Interviewer: The target is a rubrerythrin diiron-binding domain-containing protein from Thermotogae: MLSPHEILELAMKIEEVGVSFYRELAENVEDENKRSLFRYLSKQEEGHVETFKFLLRKFEEESLELINWDDSEAYVEDLANGSVFSRSLHDSMSSSDYQKIISLAIEAEKKSIAFYESIQKNARFTTADALKRIIEEENNHIELLKGMI

The starting minibinder is: MSERERRLAMLEFLDAMQNHLIGRAERFMAAVERRIAEVRRELERDPDSEELKRKLAKARRIYRTLEILKKQIIEFRAEIRAELAELRQ

Here is the predicted structure of the unmutated complex.
Amino acid sequence: MLSPHEILELAMKIEEVGVSFYRELAENVEDENKRSLFRYLSKQEEGHVETFKFLLRKFEEESLELINWDDSEAYVEDLANGSVFSRSLHDSMSSSDYQKIISLAIEAEKKSIAFYESIQKNARFTTADALKRIIEEENNHIELLKGMI
Amino acid sequence: MSERERRLAMLEFLDAMQNHLIGRAERFMAAVERRIAEVRRELERDPDSEELKRKLAKARRIYRTLEILKKQIIEFRAEIRAELAELRQ
Repeated sequence: MLSPHEILELAMKIEEVGVSFYRELAENVEDENKRSLFRYLSKQEEGHVETFKFLLRKFEEESLELINWDDSEAYVEDLANGSVFSRSLHDSMSSSDYQKIISLAIEAEKKSIAFYESIQKNARFTTADALKRIIEEENNHIELLKGMI
Repeated sequence: MSERERRLAMLEFLDAMQNHLIGRAERFMAAVERRIAEVRRELERDPDSEELKRKLAKARRIYRTLEILKKQIIEFRAEIRAELAELRQ
């Protein structure tokens, strides 16, 4: 069974991948409007990392309820989906299909939301509230990415 | 930025992503090992519990799935690193 600390640490690492992903996209596009958007999205992911760091420190200072083991299969699925996404991105490198790259980013955001929603159901109030805010921001990211297609 | 430079940046990103995924897999495997130990101790106290037997079987299945996934991620990282080495020549 994953503890609340382990779930928060995993969420933080998911967001760190997002920071790196958008930062690399920003540095590799020539269109200034798209570069600015990717820099903005990278900065938003950094904010999520800081939020999770705060929650981890609070958890270390307080007792938190253990997360239900029933979430274990969702976590394995999310990890596998990250691997599939990275292979799909690699497969698209020889293509100039910009829309496919943006569509892959949209799918990654949707999968992160699904994972956060699955752990939110069993989270304590303060963790659930922080997850709600992050889910709202990830949905905003999806709308921005759709505007780039 | 040249096409070579773009490919290099993307491969470096993909390598970082594999390292992150491996770290996640390793941490979850450690948590599953602790769960297996917990359930085994409970089963010693209640050896006929079908519920505990099911929990143990589930935890062992999850661990094996993570082992397979981690191996696949490591193999993909090796492919990425081989491409990086060729590109950096």

Designer: All structures and binding outcomes here are computed, not measured.

Interviewer: What happens with Arg24 to Val and Ala25 to Ile, in the binder's first helix?

Designer: Computed binding is about unchanged, so the starting sequence remains the working design. Arg24's hydrogen bonds to target Tyr75 and salt bridge to Asp78 disappear. Val24 meets target Leu2 and Leu79, and Ile25 also reaches Leu79, so nonpolar contact may offset the loss.

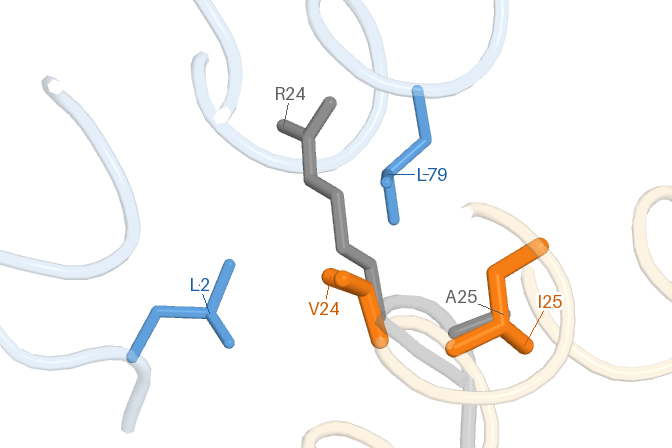
Arg24 to Val and Ala25 to Ile near target Leu2 and Leu79, with old side chains gray, new ones orange and target residues blue. Dashes in these pictures mark polar contacts in a single prediction; only those that persist from model to model count as bonds in the text.

Interviewer: And Phe13 to Gln with Phe76 to Gln, one in each helix?

Designer: The modelled interface improves greatly, and this becomes the working design. Phe13 lay against target Ser20, Phe21, Glu24 and Leu89; Gln13 hydrogen-bonds to Ser20. Phe76 covered target Ser86, Arg87 and His90; Gln76 hydrogen-bonds to Ser86's backbone and still touches Arg87. Amides may suit these partly polar patches, though neither mutation is tested alone.

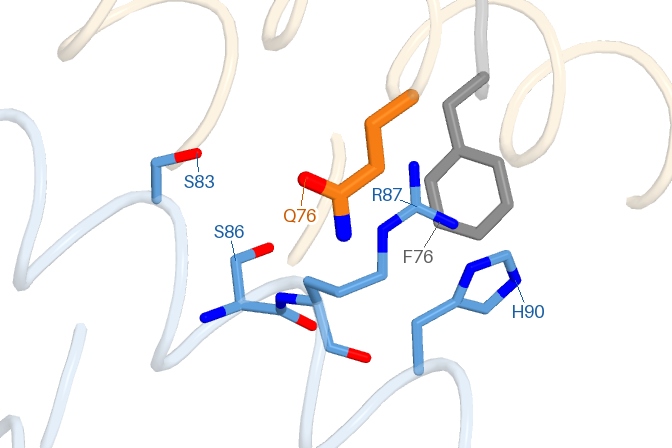
Phe76 to Gln beside target Ser86, Arg87 and His90.

Interviewer: What about Arg27 to Met and Phe28 to Tyr?

Designer: Computed binding goes down sharply. Met27 touches target Glu6 but cannot keep arginine's salt bridge. Phe28 rested on target Ser72, Tyr75 and Val76, whereas Tyr28 shifts toward Leu2 and hydrogen-bonds to Asp78. Either the lost charge or the displaced ring could be responsible.

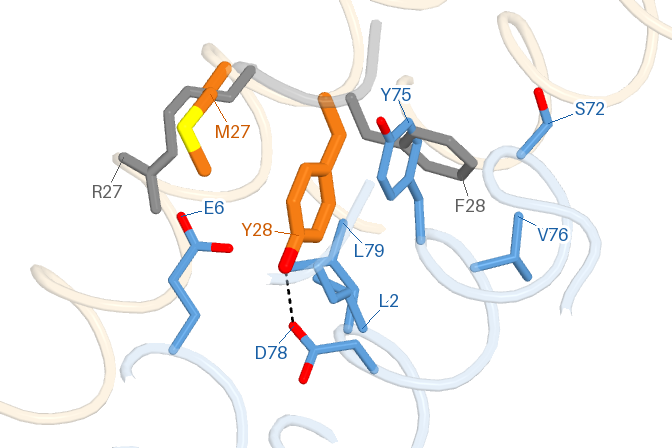
Arg27 to Met and Phe28 to Tyr near target Glu6, Tyr75 and Asp78.

Interviewer: Ala16 to Glu with Arg35 to Phe?

Designer: The pair is predicted to diminish binding greatly. Glu16 gains a salt bridge to target Lys13, which alanine only grazed, and Phe35 leans on target Trp69 as arginine did. These contacts don't explain the drop.

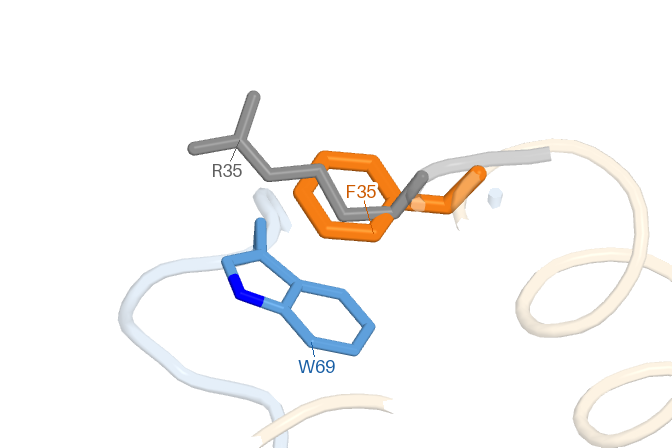
Arg35 to Phe beside target Trp69.

Interviewer: How do Met17 to His and Leu69 to Met fare?

Designer: The modelled interface deteriorates badly, with no reliable placement of the binder. Met17 sat among target Leu10, Ile14 and Phe85, and Leu69 against target Leu79 and Ala80. Polar histidine may fit that greasy groove poorly, but the mutations aren't separated.

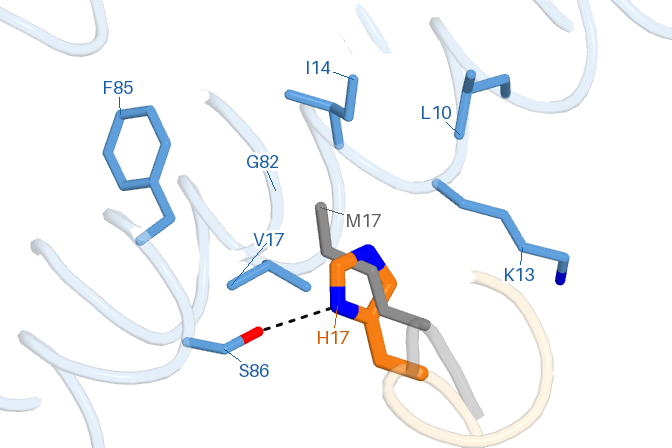
Met17 to His near target Leu10, Ile14 and Phe85.

Interviewer: And Arg7 to Ala alone?

Designer: Computed binding goes down steeply. Near the binder's N-terminus, Arg7 lay along target Met93 and hydrogen-bonded to its backbone. Alanine hardly reaches it, suggesting that the long side chain helps secure this end.

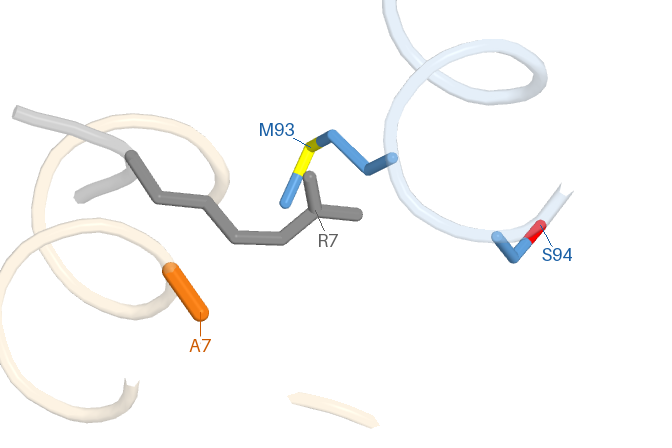
Arg7 to Ala near target Met93 and Ser94.

Interviewer: What of Ala16 to Ser with Leu21 to Thr?

Designer: The modelled interface deteriorates severely, and the pose becomes uncertain. Ala16 only brushed target Lys13, but Leu21 nestled against target Leu10, Leu79 and Gly82. Shorter, polar threonine may leave that space unfilled, and both replacements favor helices less.

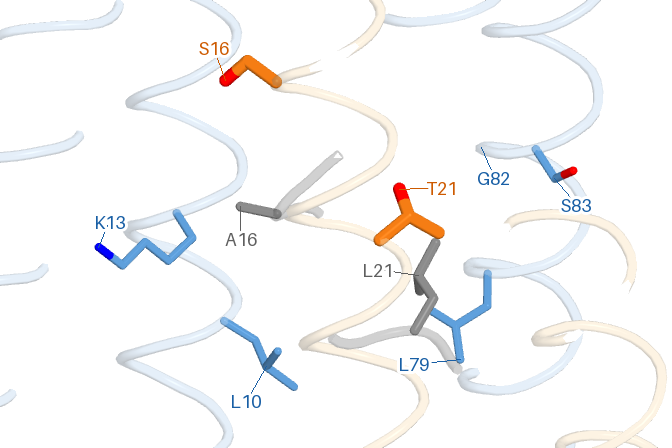
Leu21 to Thr and Ala16 to Ser near target Leu10, Lys13 and Leu79.

Interviewer: What does Met10 to Phe do?

Designer: It is predicted to boost binding, and joins the working design. The ring keeps methionine's contacts with target Ser20, Phe21 and Met93, trading Glu24 for Leu89. It probably fills this hydrophobic patch better, even though the binder's Gln13 loses its hydrogen bond.

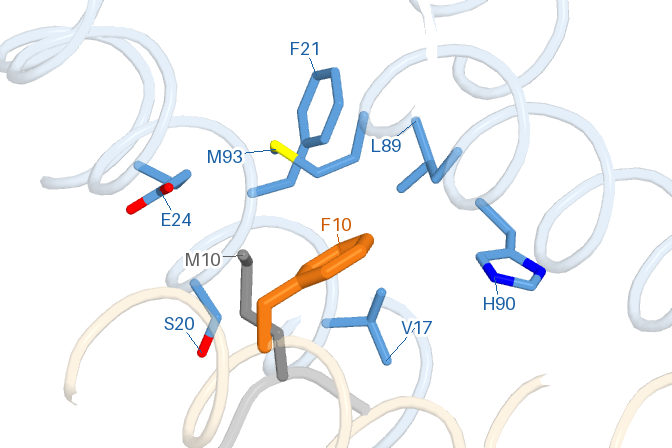
Met10 to Phe among target Phe21, Leu89 and Met93.

Interviewer: His20 to Phe with Ile73 to Arg?

Designer: Computed binding goes down heavily, and no dependable pose emerges. His20 touched target Lys13, and Ile73 touched target Ser83. Phenylalanine gives up hydrogen-bonding ability, while arginine adds length and charge; either could disturb the fit.

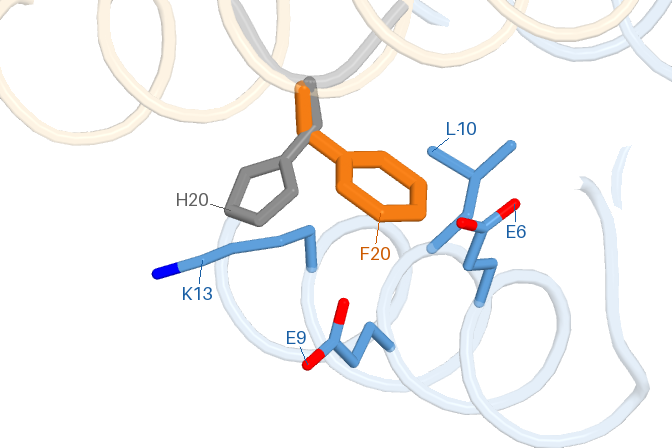
His20 to Phe, overlaid on the earlier pose, near target Glu9, Leu10 and Lys13.

Interviewer: And Leu66 to Arg with Ile73 to Thr, both in the second helix?

Designer: The modelled interface deteriorates greatly, leaving the binder's position unresolved. Leu66 rested on target Val76, a poor partner for a charge. Threonine also replaces the isoleucine against target Ser83 with something more polar, so the cause stays open.

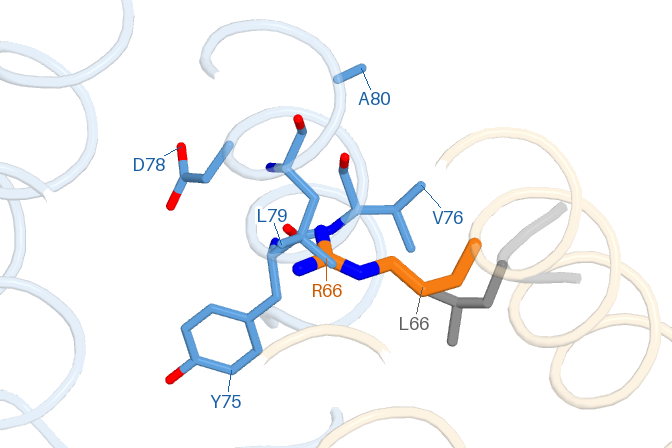
Leu66 to Arg, overlaid on the earlier pose, near target Val76 and Leu79.

Interviewer: What about Arg24 to Ala?

Designer: Computed binding goes down. Arg24 contacted target Leu2 and Leu79 and paired with Asp78; alanine just skims Tyr75 and Leu79. Since valine was tolerated alongside Ile25, filling the space may matter more than charge.

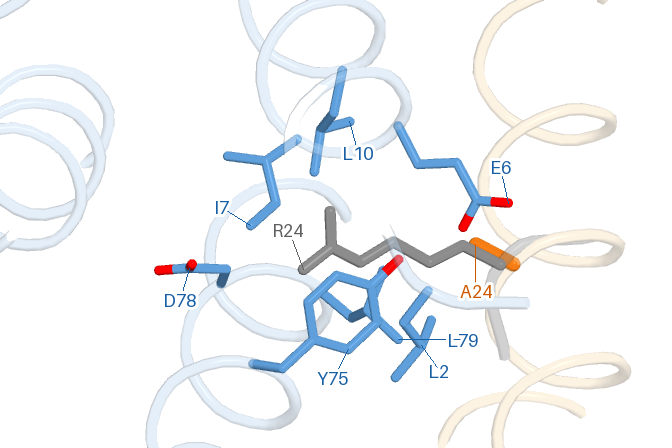
Arg24 to Ala near target Leu2, Asp78 and Leu79.

Interviewer: Leu69 to Phe?

Designer: This mutant is predicted to diminish binding. The ring adds target Leu79 to leucine's contact with Ala80, but the binder's Ile62 leaves target Ser72. The bulk may nudge the second helix out of place.

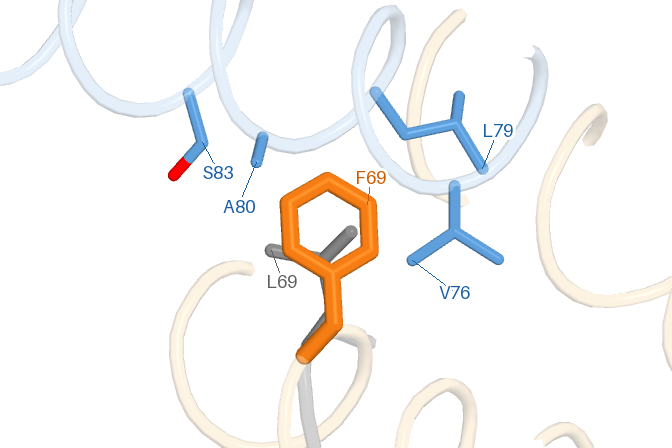
Leu69 to Phe beside target Leu79 and Ala80.

Interviewer: How about Ala9 to Met with Met17 to Leu?

Designer: Computed binding goes up, and both enter the working design. Met9, like alanine, stays at the fringe, grazing target Ser20 and now Arg23. Leu17 keeps target Ile14, Val17 and Phe85 while releasing Leu10 and Gly82. Compact leucine may suit the groove, though Met9 could contribute. The binder's Gln76 also switches its hydrogen bond to target Ser83.

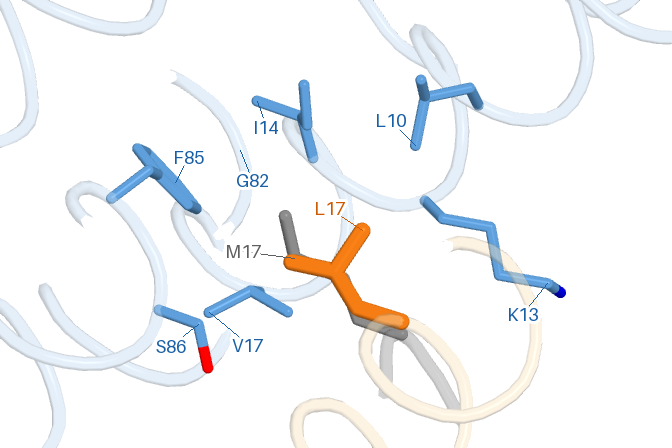
Met17 to Leu among target Ile14, Val17 and Phe85.

Interviewer: Arg6 to Val with Leu11 to Tyr?

Designer: The modelled interface deteriorates markedly. Val6 still touches target Glu24 and Glu27 but loses the salt bridge to Glu24. Tyr11 presses on target His90, which leucine scarcely reached. Removing a positive charge beside those acids is a plausible cause, though not isolated.

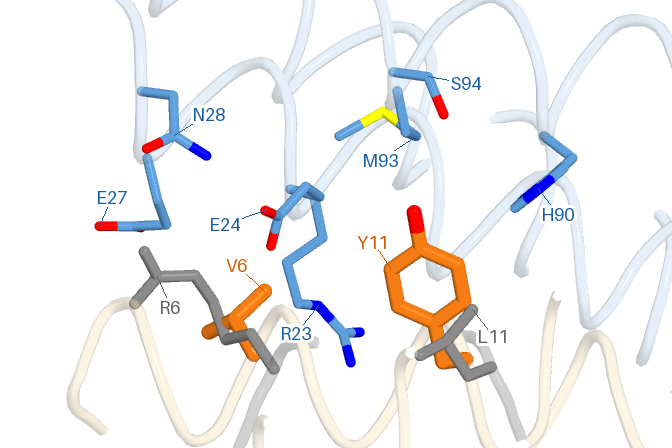
Arg6 to Val and Leu11 to Tyr near target Glu24, Glu27 and His90.

Interviewer: And Phe10 to Asn with Arg35 to Phe?

Designer: Computed binding goes down a long way. Asn10 hydrogen-bonds to target Glu24 but abandons Phe21, Leu89 and His90, probably a poor trade. Phe35 keeps the contact with target Trp69, yet both mutants carrying it score poorly, so it may share the blame.

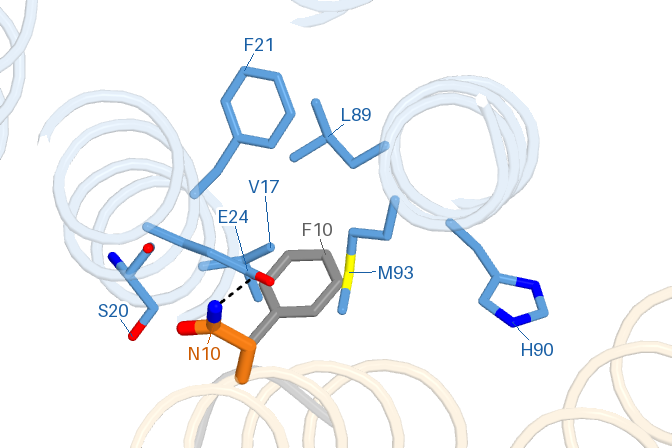
Phe10 to Asn near target Phe21, Glu24 and Leu89.

Interviewer: What about Lys53 to Gln and Glu79 to Gln?

Designer: Predicted binding holds roughly level, and the working design stays as it is. Neither residue at binder position 53 steadily touches the target. Gln79 loses the salt bridge to target Arg87 and only brushes His90, so that bridge seems dispensable.

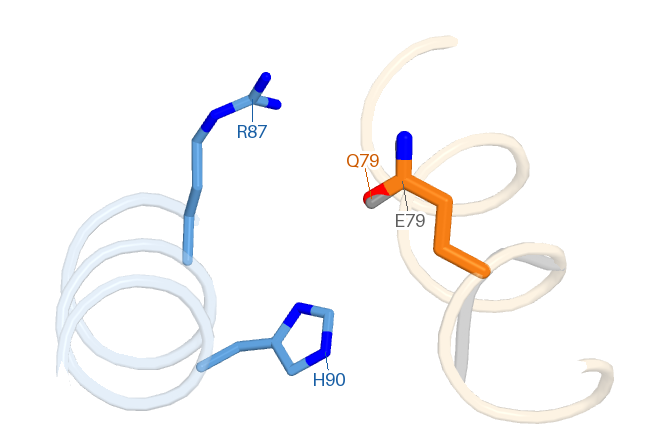
Glu79 to Gln near target Arg87 and His90.

Interviewer: Arg7 to Asn with Phe10 to Trp?

Designer: They are predicted to diminish binding strongly. Asn7 touches target Met93, which Arg7 by now only grazes. Trp10 keeps target Phe21, Leu89 and Met93 but loses Ser20 and His90. The larger ring may fit badly, although shortening Arg7 was also costly on its own.

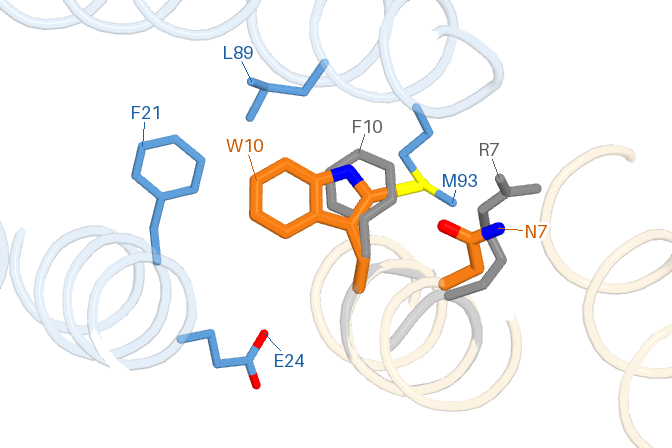
Phe10 to Trp and Arg7 to Asn near target Phe21, Leu89 and Met93.

Interviewer: Which design comes out best?

Designer: The one carrying Ala9 to Met, Met10 to Phe, Phe13 to Gln, Met17 to Leu and Phe76 to Gln. Its modelled interface is confident and far better than the start's.

Its sequence is: MSERERRLMFLEQLDALQNHLIGRAERFMAAVERRIAEVRRELERDPDSEELKRKLAKARRIYRTLEILKKQIIEQRAEIRAELAELRQ

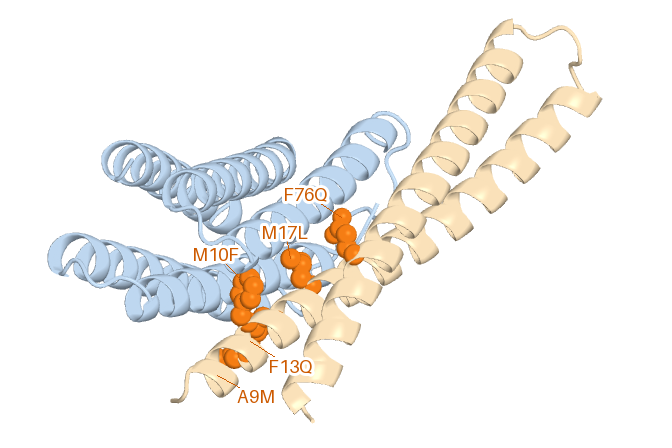
The final complex, with the target pale blue, the binder pale orange and the changed side chains as orange spheres.

Interviewer: What does this target want from a binder?

Designer: The predictions favor well-fitted hydrophobic side chains along the first helix: Phe10 against target Phe21, Leu89 and Met93, Leu17 against target Ile14, Val17 and Phe85, and Leu21 against target Leu10. Binder position 24 seems to need enough bulk to reach target Leu2 and Leu79, and Phe28 sits by target Tyr75. On the second helix, the favored designs keep Leu66, Leu69 and Ile73 along target Val76, Ala80 and Ser83.

Around that core, they favor glutamine over phenylalanine at binder positions 13 and 76, taken together, and a long Arg7. They also retain Arg6 and Arg27, facing target Glu24 and Glu6, along with His20 and Arg35, though these are changed only in pairs.

The predictions argue against polar replacements in the hydrophobic core, a ring at binder position 69, and alanine at 7 or 24. A new hydrogen bond or salt bridge is no guarantee of better computed binding.